# Antibody Fv Design Against a PqqD Family Protein

The target is a PqqD family protein from Alphaproteobacteria, and the binder is an antibody Fv made of a VH and a VL chain, each numbered sequentially.

Target sequence: MVTIDTVLVRTDHCLVSEIDNELVMMDVQSGHYFTLDAIGNNIWNRLEQPVRVGDLCVILEQAYAAPLDVITADVLRLLDSMAGEGLVKVAA

Starting design: VH: EVQLVESGGGLVQPGGSLRLSCVASGLTSDRAGMSWVRQAPGKGLEWVSAIFPALGETYYSDSVKGRFTISRDSSMNTLYLQMDSLRVEDTAVYFCARNELPPYGGILRGSWLFEYWGQGTLVTVSS VL: QSVVTQPPSVSAAPGQKVTISCSGGSFLDDGASVSWYQQLPGTAPKLLIYDNNKRPSGIPDRFSGSKSGTSATLDITGLQTGDEADYYCGTFDSSKRTFVFGGGTKLTVL

A model of the two together, with the target as the first chain:
């Protein structure tokens, strides 16, 4: 389960293409195909290097001018889904 | 409603060529993969080829690699299968197949899924 | 020739249950999802189950799927004569980056 203290990094086994600030992705290990909206694309780009989830939420609060508690809930839900699909992993 | 209509099948001699077409209507996204699947008379389904336009990727079964080419037009309305160096064992009904959409605004799994199918076009390779 | 194996046929009486297996290939353990397709005589295939156990809209809940280890199953309960068809599983082959169907199972309802 992903928490605000978790450090995550994106996986390296996806083919990725950006269309209209959104992502289309295929995991070449599972054959699963994913789309991320503009916010998900932003998060994906910020996970190129390991990042603590709480720090990510603060960055997104500033970028989108939304309440931190709303951002945090949405980010945690998305990252749990990404972790469940193998798109992100816990960094050592 | 998504509808797929194949055409271009027919009788051809071994070594010949045919080009199949699949015209799609009712599409709401161009992000889904599209495939050709065939079925020889009295036999099971065999996946032939897929194209993932958003990723710029094409894939082929070993049985057709080097002989068949999948493509689509720039409008995303028509899928093609160019079949060269045809063999008797290529005789089959050829189906066009795809899924509808990945949803926007989240993560959804949907690749390599054949939600919609055409009714097929018959290719007979015979002397 | 399919690396994914299904029994060639199964049969049961109306109202009964059948189970169709889909097994083979180490790639079933690689996280790939299994889908199932129904092909009624003389028709195009129809998606029945996706993501191992999910039903598209319009598919009744007497059709259910599961995946465990190197195998997947399709269960059909309350058999009806209209269920007489060929059934195929399918999955992604990560080693070749291709798709593979099982050999197919003919269901007879007697």
């Amino acid at each position: 389960m992903v928490t605000i203290d978790t450090v995550l990094v994106r996986t390296d086994h996806c083919l990725v293409s950006e269309i209209d600030n959104e992502l289309v992705m295929m995991d070449v290990q599972s054959g699963h195909y994913f789309t991320l909206d503009a916010i998900g694309n932003n998060i994906w780009n910020r996970l190129e290097q390991p990042v603590r989830v709480g720090d990510l939420c603060v960055i997104l609060e500033q970028a989108y001018a939304a309440p931190l508690d709303v951002i945090t809930a949405d980010v945690l839900r998305l990252l749990d889904s990404m972790a469940g699909e193998g798109l992100v992993k816990v960094a050592a | 409603e998504v509808q797929l209509v194949e055409s271009g099948g027919g009788l051809v001699q071994p070594g010949g060529s045919l080009r199949l077409s699949c015209v799609a209507s009712g599409l709401t996204s161009d992000r889904a993969g599209m495939s050709w699947v065939r079925q020889a008379p009295g036999k099971g389904l065999e996946w032939v080829s897929a194209i993932f336009p958003a990723l710029g990727e094409t894939y082929y079964s070993d049985s057709v690699k080097g002989r068949f080419t999948i493509s689509r037009d720039s409008s995303m309305n028509t899928l093609y299968l160019q079949m060269d160096s045809l063999r008797v064992e290529d005789t089959a009904v050829y189906f066009c197949a795809r899924n509808e959409l990945p949803p926007y605004g989240g993560i959804l799994r949907g690749s390599w899924l054949f939600e919609y199918w055409g009714q097929g076009t018959l290719v007979t390779v015979s002397s | 020739q399919s690396v994914v194996t299904q029994p060639p046929s199964v049969s049961a009486a109306p109202g009964q249950k059948v189970t169709i297996s889909c097994s083979g290939g180490s790639f079933l353990d690689d996280g790939a999802s299994v889908s199932w397709y129904q092909q009624l005589p003389g028709t195009a295939p129809k998606l029945l189950i996706y993501d191992n156990n999910k039903r598209p809209s319009g598919i009744p809940d007497r059709f259910s799927g599961s995946k465990s280890g190197t195998s997947a199953t399709l269960d059909i309960t309350g058999l009806q004569t209209g269920d007489e068809a060929d059934y195929y599983c399918g999955t992604f082959d990560s080693s070749k980056r291709t798709f593979v169907f099982g050999g197919g199972t003919k269901l007879t309802v007697l």

Every structure here is a computed model, and every effect on binding is a computed prediction, not a measurement.

## Round 1: VH Leu108His with VL Phe92Leu

Together, Leu108His in CDR-H3 and Phe92Leu in CDR-L3 are expected to hurt binding, so the starting design remains the current lead. VL Phe92 lies across the target loop Val28, Gln29, Ser30 and Gly31; Leu92 keeps only Gly31. Nearby, VL Ser33 loses its hydrogen bond to target His32, and VL Ser94 loses Gln29. VH residue 108 touches target Tyr33, Phe34 and Thr35 only lightly before and after. The likelier weakness is Leu92, which is smaller than Phe and has no aromatic ring to cover the loop.

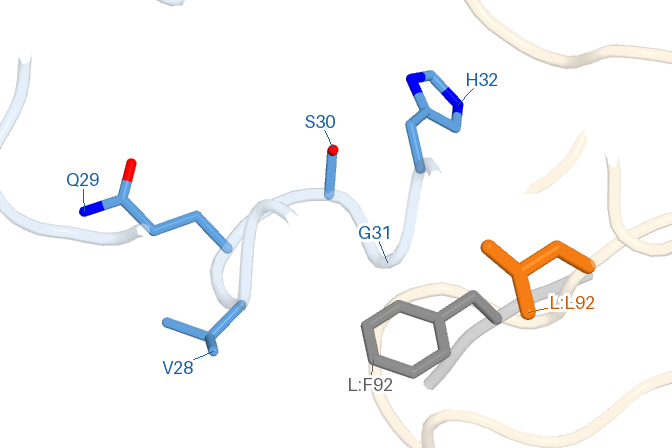
VL Phe92Leu beside target residues Val28 to His32, with the old side chain gray, the new one orange and the target blue. Each close-up shows one of several predicted models, with close polar atoms joined by dashes; the text goes by what most predictions agree on, which may be fewer bonds.

## Round 2: VH Ser111Lys with VL Phe92Asn

This pair, Ser111Lys in CDR-H3 and Phe92Asn in CDR-L3, is expected to hurt badly, and the current lead stands. VH Ser111 sits lightly against target Gly31, His32 and Tyr33, while VL Phe92 covers the 28–31 loop. The model gives no reliable placement for the changed binder, so its new contacts cannot be read. One plausible factor is that Asn92 swaps an aromatic ring for a small polar group.

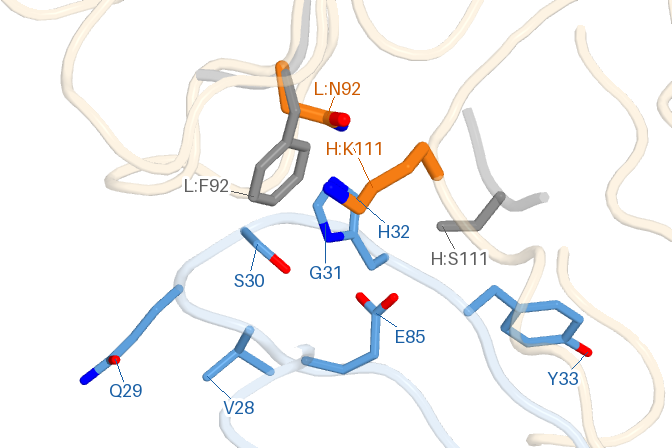
VH Ser111Lys and VL Phe92Asn, laid onto the earlier design's pose, near target Val28 to Tyr33 and Glu85.

## Round 3: VH Phe52Val with VL Gly31Pro, Ala32Leu and Phe92Leu

These four changes are expected to hurt binding severely, and none is kept. In the current lead, VH Phe52 in CDR-H2 rests against target Met26 and Tyr33. VL Gly31 and Ala32 in CDR-L1 lightly touch Ser30 and His32, and VL Phe92 covers the neighboring loop. No dependable complex is predicted for the variant. Losing two aromatic side chains at once may contribute, but the round cannot separate the four effects.

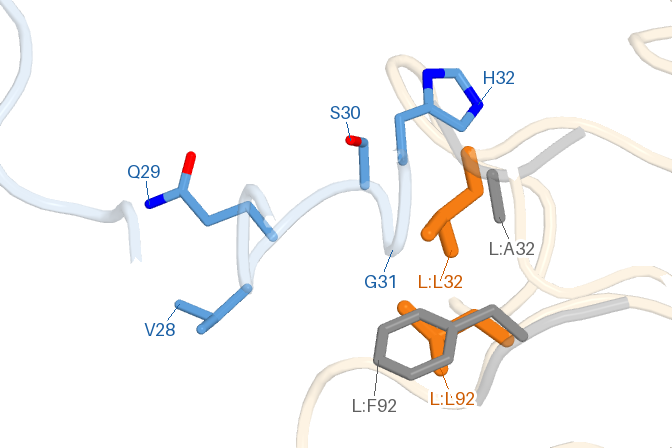
VL Phe92Leu and Ala32Leu near target Val28, Gln29, Ser30, Gly31 and His32.

## Round 4: VL Gly31Glu with Arg97Lys

Gly31Glu in CDR-L1 and Arg97Lys in CDR-L3 are expected to hurt, leaving the current lead unchanged. Lys97 still lies against target Val28 and its side chain gains a hydrogen bond to that residue's backbone. Glu31, however, finds no steady partner, and VL Ser33 and Ser94 lose their contacts with His32 and Gln29. Those losses probably outweigh the gain at Lys97, though which change causes them is unclear.

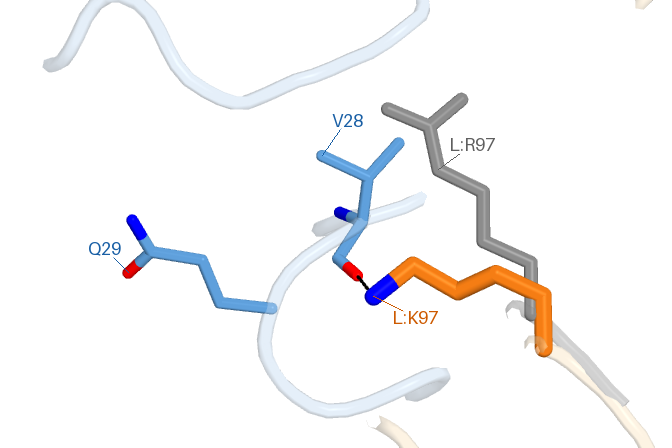
VL Arg97Lys beside target Val28 and Gln29.

## Round 5: VH Arg31Tyr, Ile107Val and Leu108Arg with VL Gly31Ser

This combination is expected to make little difference, so it is not adopted. In CDR-H1, Arg31 has a salt bridge with target Glu22 and touches Val24; Tyr31 gives up the salt bridge, keeps Val24 and adds Thr35. In CDR-H3, Val107 retains Phe34 and Leu36 but loses Leu78 and Met82, while Arg108 gains Phe34 and a salt bridge with Glu85. VL Ser31 makes only light contact, as Gly31 does. The gains and losses seem to offset each other.

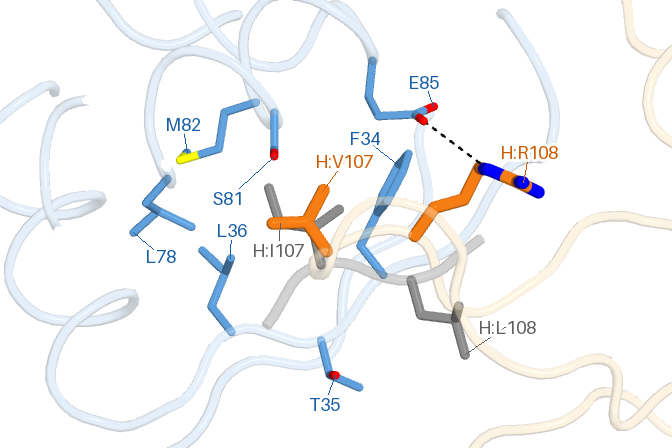
VH Ile107Val and Leu108Arg near target Phe34, Thr35, Leu36, Leu78, Ser81, Met82 and Glu85.

## Round 6: VH Ala32Trp, Phe52Met, Gly105Tyr and Ser111Leu

Made together, these changes are expected to hurt binding badly, and the current lead carries on. Ala32 in CDR-H1 and Ser111 in CDR-H3 both touch the target lightly, Phe52 in CDR-H2 meets Met26 and Tyr33, and Gly105 in CDR-H3 has no steady contact. The modelled complex is too uncertain to show what replaces them. Three of the new side chains are much larger than the old, so crowding is a reasonable suspicion.

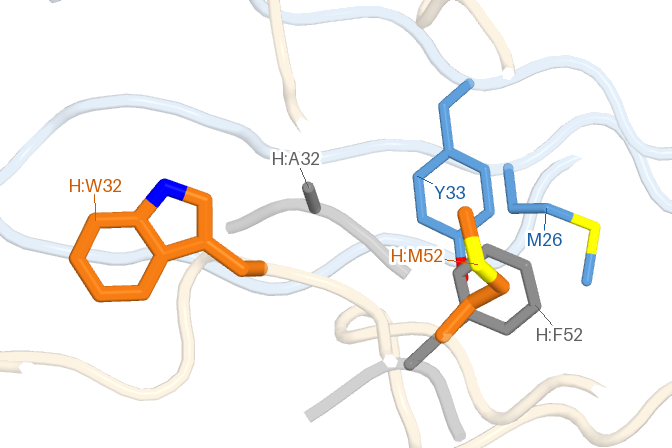
VH Phe52Met and Ala32Trp near target Met26 and Tyr33.

## Round 7: VH Leu55Ile with VL Phe92Glu

Leu55Ile in CDR-H2 and Phe92Glu in CDR-L3 are jointly expected to do serious harm, so neither goes forward. VH Leu55 fills a greasy patch formed by target Leu15, Val16, Val24, Met25 and Met26. VL Phe92 again covers the 28–31 loop. The variant has no trustworthy predicted pose. Leu to Ile is a mild swap, whereas Glu92 puts a charge where an aromatic ring was; that makes Glu92 the likelier problem, but not a proven one.

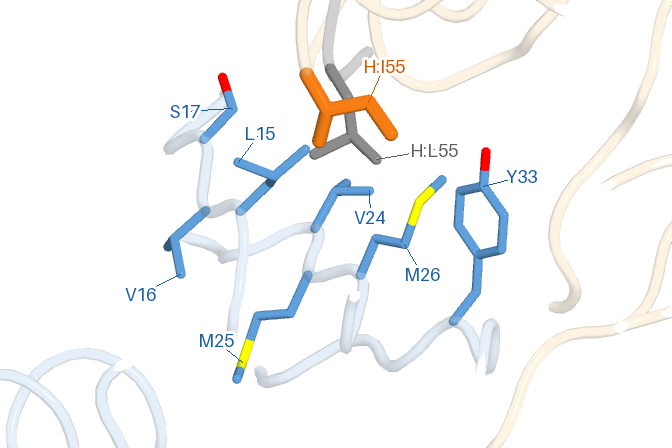
VH Leu55Ile near target Leu15, Val16, Ser17, Val24, Met25, Met26 and Tyr33.

## Round 8: VH Tyr104Phe with VL Ser33Gly

Tyr104Phe in CDR-H3 plus Ser33Gly in CDR-L1 is expected to hurt, and the current lead is retained. VH residue 104 has no steady target contact as either Tyr or Phe. VL Ser33 hydrogen-bonds to target His32, while Gly33 only brushes it. With no side chain, Gly cannot replace Ser's hydroxyl, which probably explains at least part of the loss.

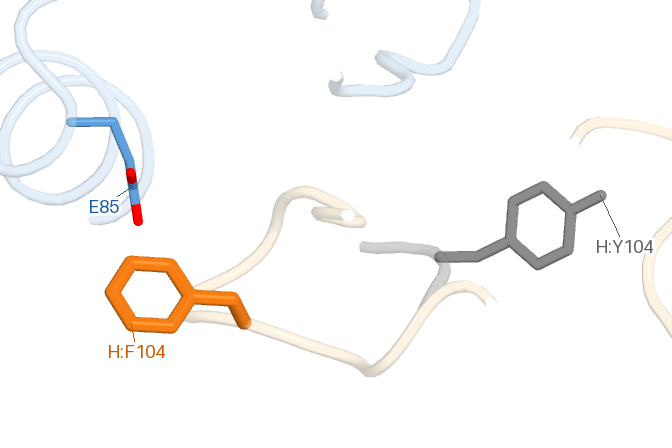
VH Tyr104Phe near target Glu85, with the old binder laid onto the new pose.

## Round 9: VH Phe52Met and Leu108Arg with VL Ser33Arg and Ser94Gly

These four changes are expected to hurt badly, and the current lead remains in place. VH Met52 keeps target Tyr33 but loses Met26. Arg108 makes only slight contact with Tyr33 and Phe34, without the Glu85 salt bridge seen in round 5. VL Arg33 loses the His32 hydrogen bond, and Gly94 loses its hold on Gln29. Elsewhere, VH Arg31 loses its salt bridge with Glu22. The damage is spread widely, so no single change can be blamed.

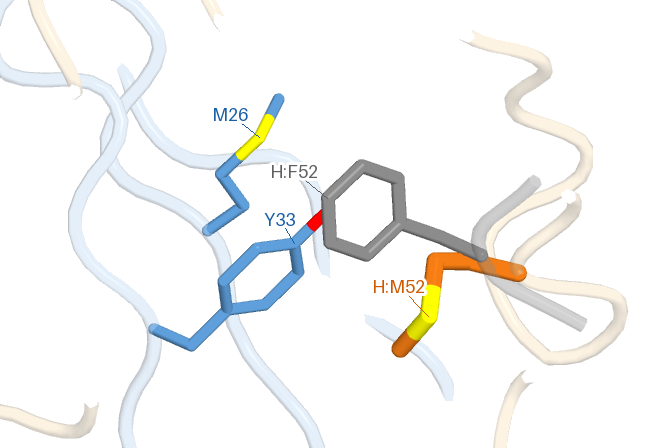
VH Phe52Met near target Met26 and Tyr33.

## Round 10: VH Tyr104Val with VL Phe92Tyr

Tyr104Val in CDR-H3 and Phe92Tyr in CDR-L3 are together expected to help, and both enter the current lead. VL Tyr92 keeps Phe92's contacts along Val28, Gln29, Ser30 and Gly31, and its side chain adds a hydrogen bond to the backbone of Val28. VH Val104 gains only light contact with target Ser81 and Glu85. Tyr92 plausibly helps by keeping the aromatic ring while adding a polar hydroxyl.

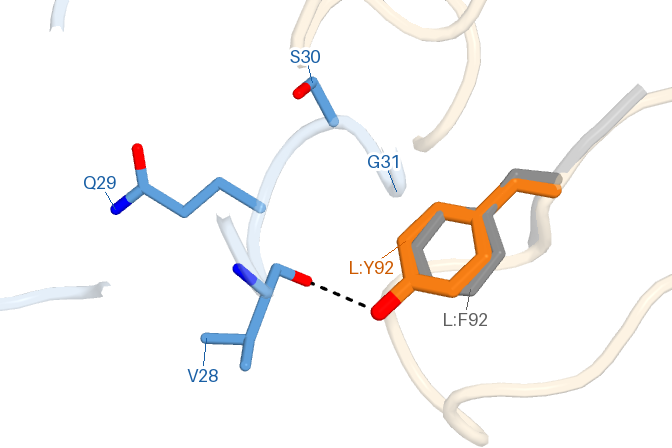
VL Phe92Tyr over target Val28, Gln29, Ser30 and Gly31.

## Round 11: VL Tyr92Val with Arg97Ile

Changing these two CDR-L3 residues is expected to hurt severely, so Tyr92 and Arg97 stay in the current lead. Tyr92 covers the 28–31 loop and hydrogen-bonds to the backbone of Val28; Arg97 also lies against Val28. The new arrangement cannot be modelled with confidence. Val92 has neither ring nor hydroxyl, a likely handicap, though Ile97 may share the blame.

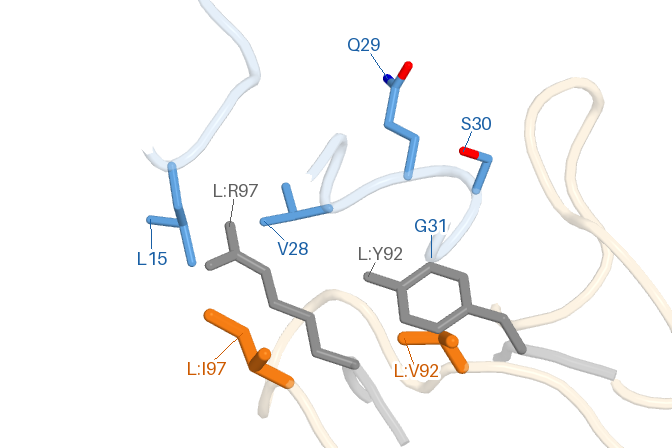
VL Tyr92Val and Arg97Ile near target Leu15, Val28, Gln29, Ser30 and Gly31.

## Round 12: VH Arg31Tyr, Ala54Gly, Asn99Asp and Ile107Met

This VH set is expected to help, and all four changes join the current lead. In CDR-H3, Ile107 meets target Phe34 and Leu36; Met107 also reaches Leu78, Ser81, Met82 and Leu87. Tyr31 in CDR-H1 trades the Glu22 salt bridge for Thr35 while keeping Val24. In CDR-H2, Gly54 keeps its backbone hydrogen bond to Ser17 but loses Val24, and Asp99 in CDR-H3 preserves the hydrogen bond to Tyr33. Met's longer side chain may explain the wider hydrophobic contact, but the benefit belongs to the set.

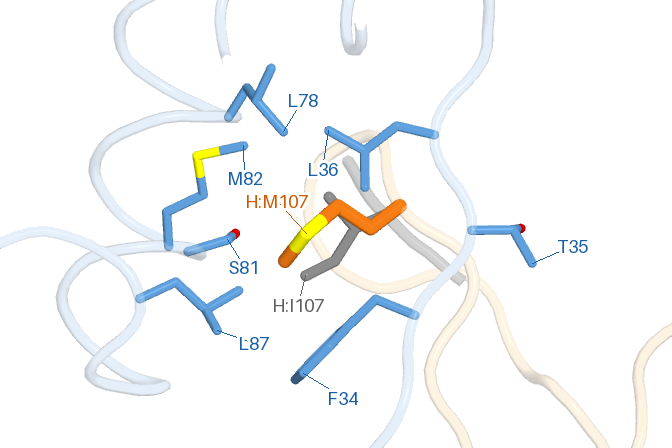
VH Ile107Met near target Phe34, Thr35, Leu36, Leu78, Ser81, Met82 and Leu87.

## Round 13: VH Ser111Ala with VL Ala32Thr

Ser111Ala in CDR-H3 and Ala32Thr in CDR-L1 are expected to leave binding about level, and the current lead keeps its original residues. VH Ala111 lightly touches target Gly31, His32 and Tyr33, just as Ser111 does. VL Thr32 adds slight contact with Gln29 to that with Ser30. Both replacements are small, which fits the nearly unchanged interface.

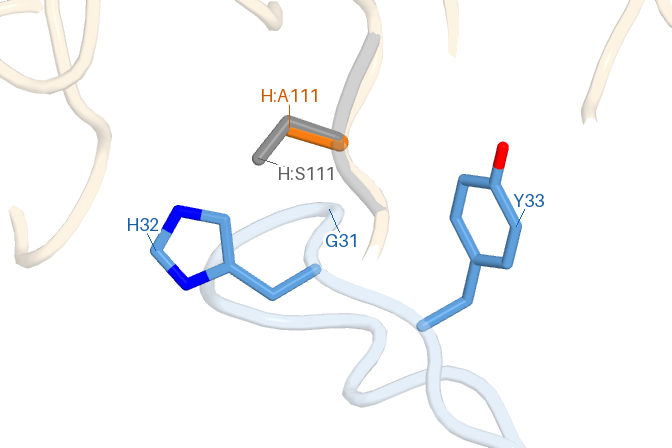
VH Ser111Ala near target Gly31, His32 and Tyr33.

## Round 14: VH Leu108Gly with Arg109Gly

Replacing these CDR-H3 neighbors with Gly is expected to hurt badly, so both are rejected. Arg109 has a salt bridge with target Glu85, a hydrogen bond to His32 and contact with Phe34; Gly109 only grazes Tyr33. The backbone pairing of residue 108 with Thr35 also disappears, as do the links from VH Asp99 and Gly110 to Tyr33. New backbone hydrogen bonds from VH Pro103 and Gly105 to Thr35 do not make up for this. Losing Arg109's charge is probably a major cost.

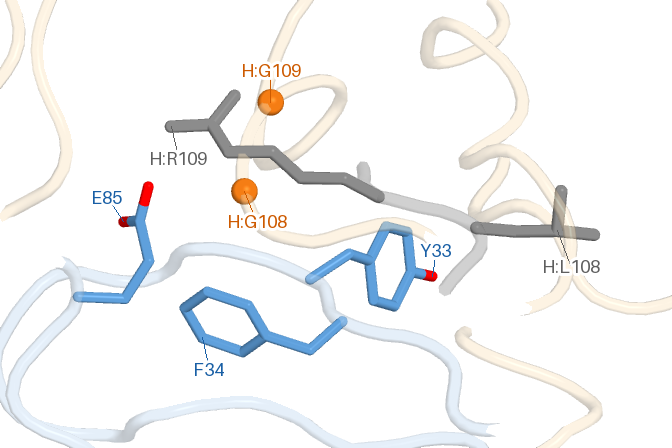
VH Arg109Gly and Leu108Gly near target Tyr33, Phe34 and Glu85, with the old binder laid onto the new pose.

## Round 15: VH Pro102Arg with VL Gly31Tyr

Pro102Arg in CDR-H3 and Gly31Tyr in CDR-L1 are expected to help as a pair, and both are carried forward. VL Gly31 touches target Ser30 and His32 lightly, whereas Tyr31 settles against Gln29. VH residue 102 has no steady target contact before or after. The larger surface of Tyr31 is the more visible explanation, but any contribution from Arg102 remains unresolved.

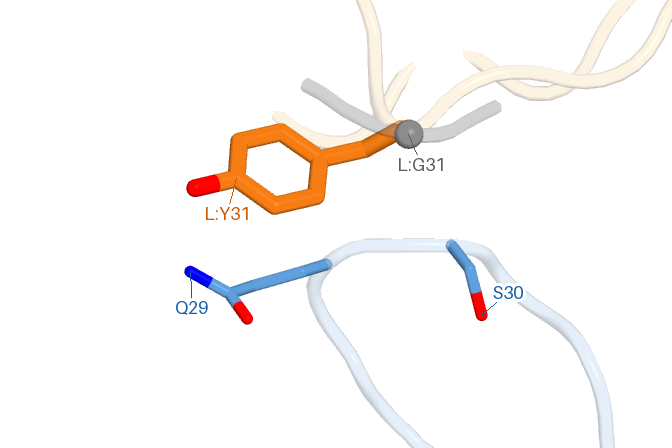
VL Gly31Tyr near target Gln29 and Ser30.

## Round 16: VH Met107Ile with VL Tyr31Val

Met107Ile in CDR-H3 and Tyr31Val in CDR-L1 are expected to hurt, so the current lead keeps Met107 and Tyr31. VH Ile107 retains target Phe34 and Leu36 but loses Leu78, Ser81, Met82 and Leu87. VL Val31 only skims Gln29 and Ser30. Both new side chains have less reach, which probably weakens the two edges of the interface together.

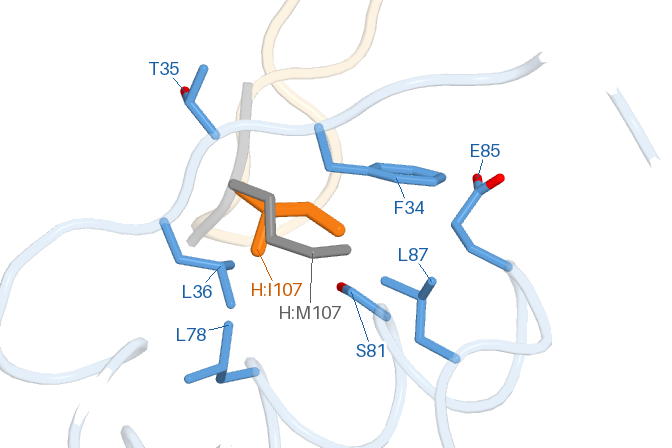
VH Met107Ile near target Phe34, Thr35, Leu36, Leu78, Ser81, Glu85 and Leu87.

## The final design

The best design is the lead from round 15, expected to bind much better than the start. It combines VH Arg31Tyr, Ala54Gly, Asn99Asp, Pro102Arg, Tyr104Val and Ile107Met with VL Gly31Tyr and Phe92Tyr.

Final design: VH: EVQLVESGGGLVQPGGSLRLSCVASGLTSDYAGMSWVRQAPGKGLEWVSAIFPGLGETYYSDSVKGRFTISRDSSMNTLYLQMDSLRVEDTAVYFCARDELRPVGGMLRGSWLFEYWGQGTLVTVSS VL: QSVVTQPPSVSAAPGQKVTISCSGGSFLDDYASVSWYQQLPGTAPKLLIYDNNKRPSGIPDRFSGSKSGTSATLDITGLQTGDEADYYCGTYDSSKRTFVFGGGTKLTVL

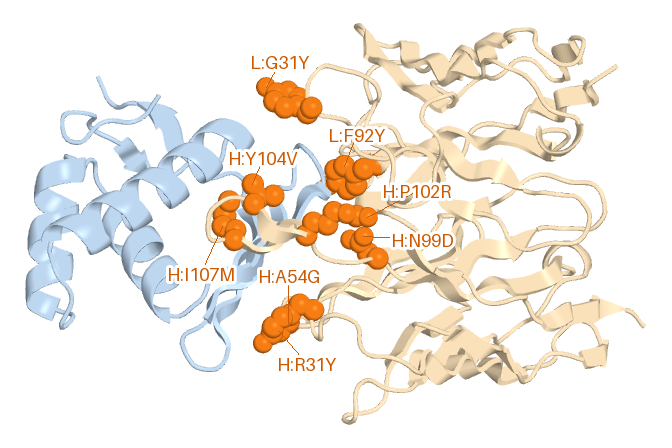
The whole final complex, with the target pale blue, the binder pale orange and the side chains changed from the start shown as orange spheres.

## What this target wants from a binder

The predictions favor an aromatic residue at VL 92 above the target's 28–31 loop. Tyr is the best choice seen, while Leu, Asn, Glu and Val all appear in losing combinations. Beside it, Tyr at VL 31 looks useful against Gln29, and Arg is worth keeping at VL 97, although neither position is tested alone.

On the VH side, the predictions favor a long, flexible hydrophobic side chain at 107, where Met reaches across Phe34, Leu36, Leu78 and Met82. Keep Leu55 in its greasy patch and Phe52 against Met26 and Tyr33; their replacements fare badly, but always in company. Arg109 offers the positive charge that suits Glu85, and the backbone of CDR-H3 should stay paired with Tyr33 and Thr35. Tyr31 is a reasonable alternative to Arg31, not a proven improvement.

Avoid shrinking Arg109, placing charge or small polar groups at VL 92, and adding bulk at VH 111, where Ser or Ala is tolerated but Lys and Leu occur in failed sets. VL Ser33 deserves caution: changes there accompany losses, yet the final model shows no steady contact from it.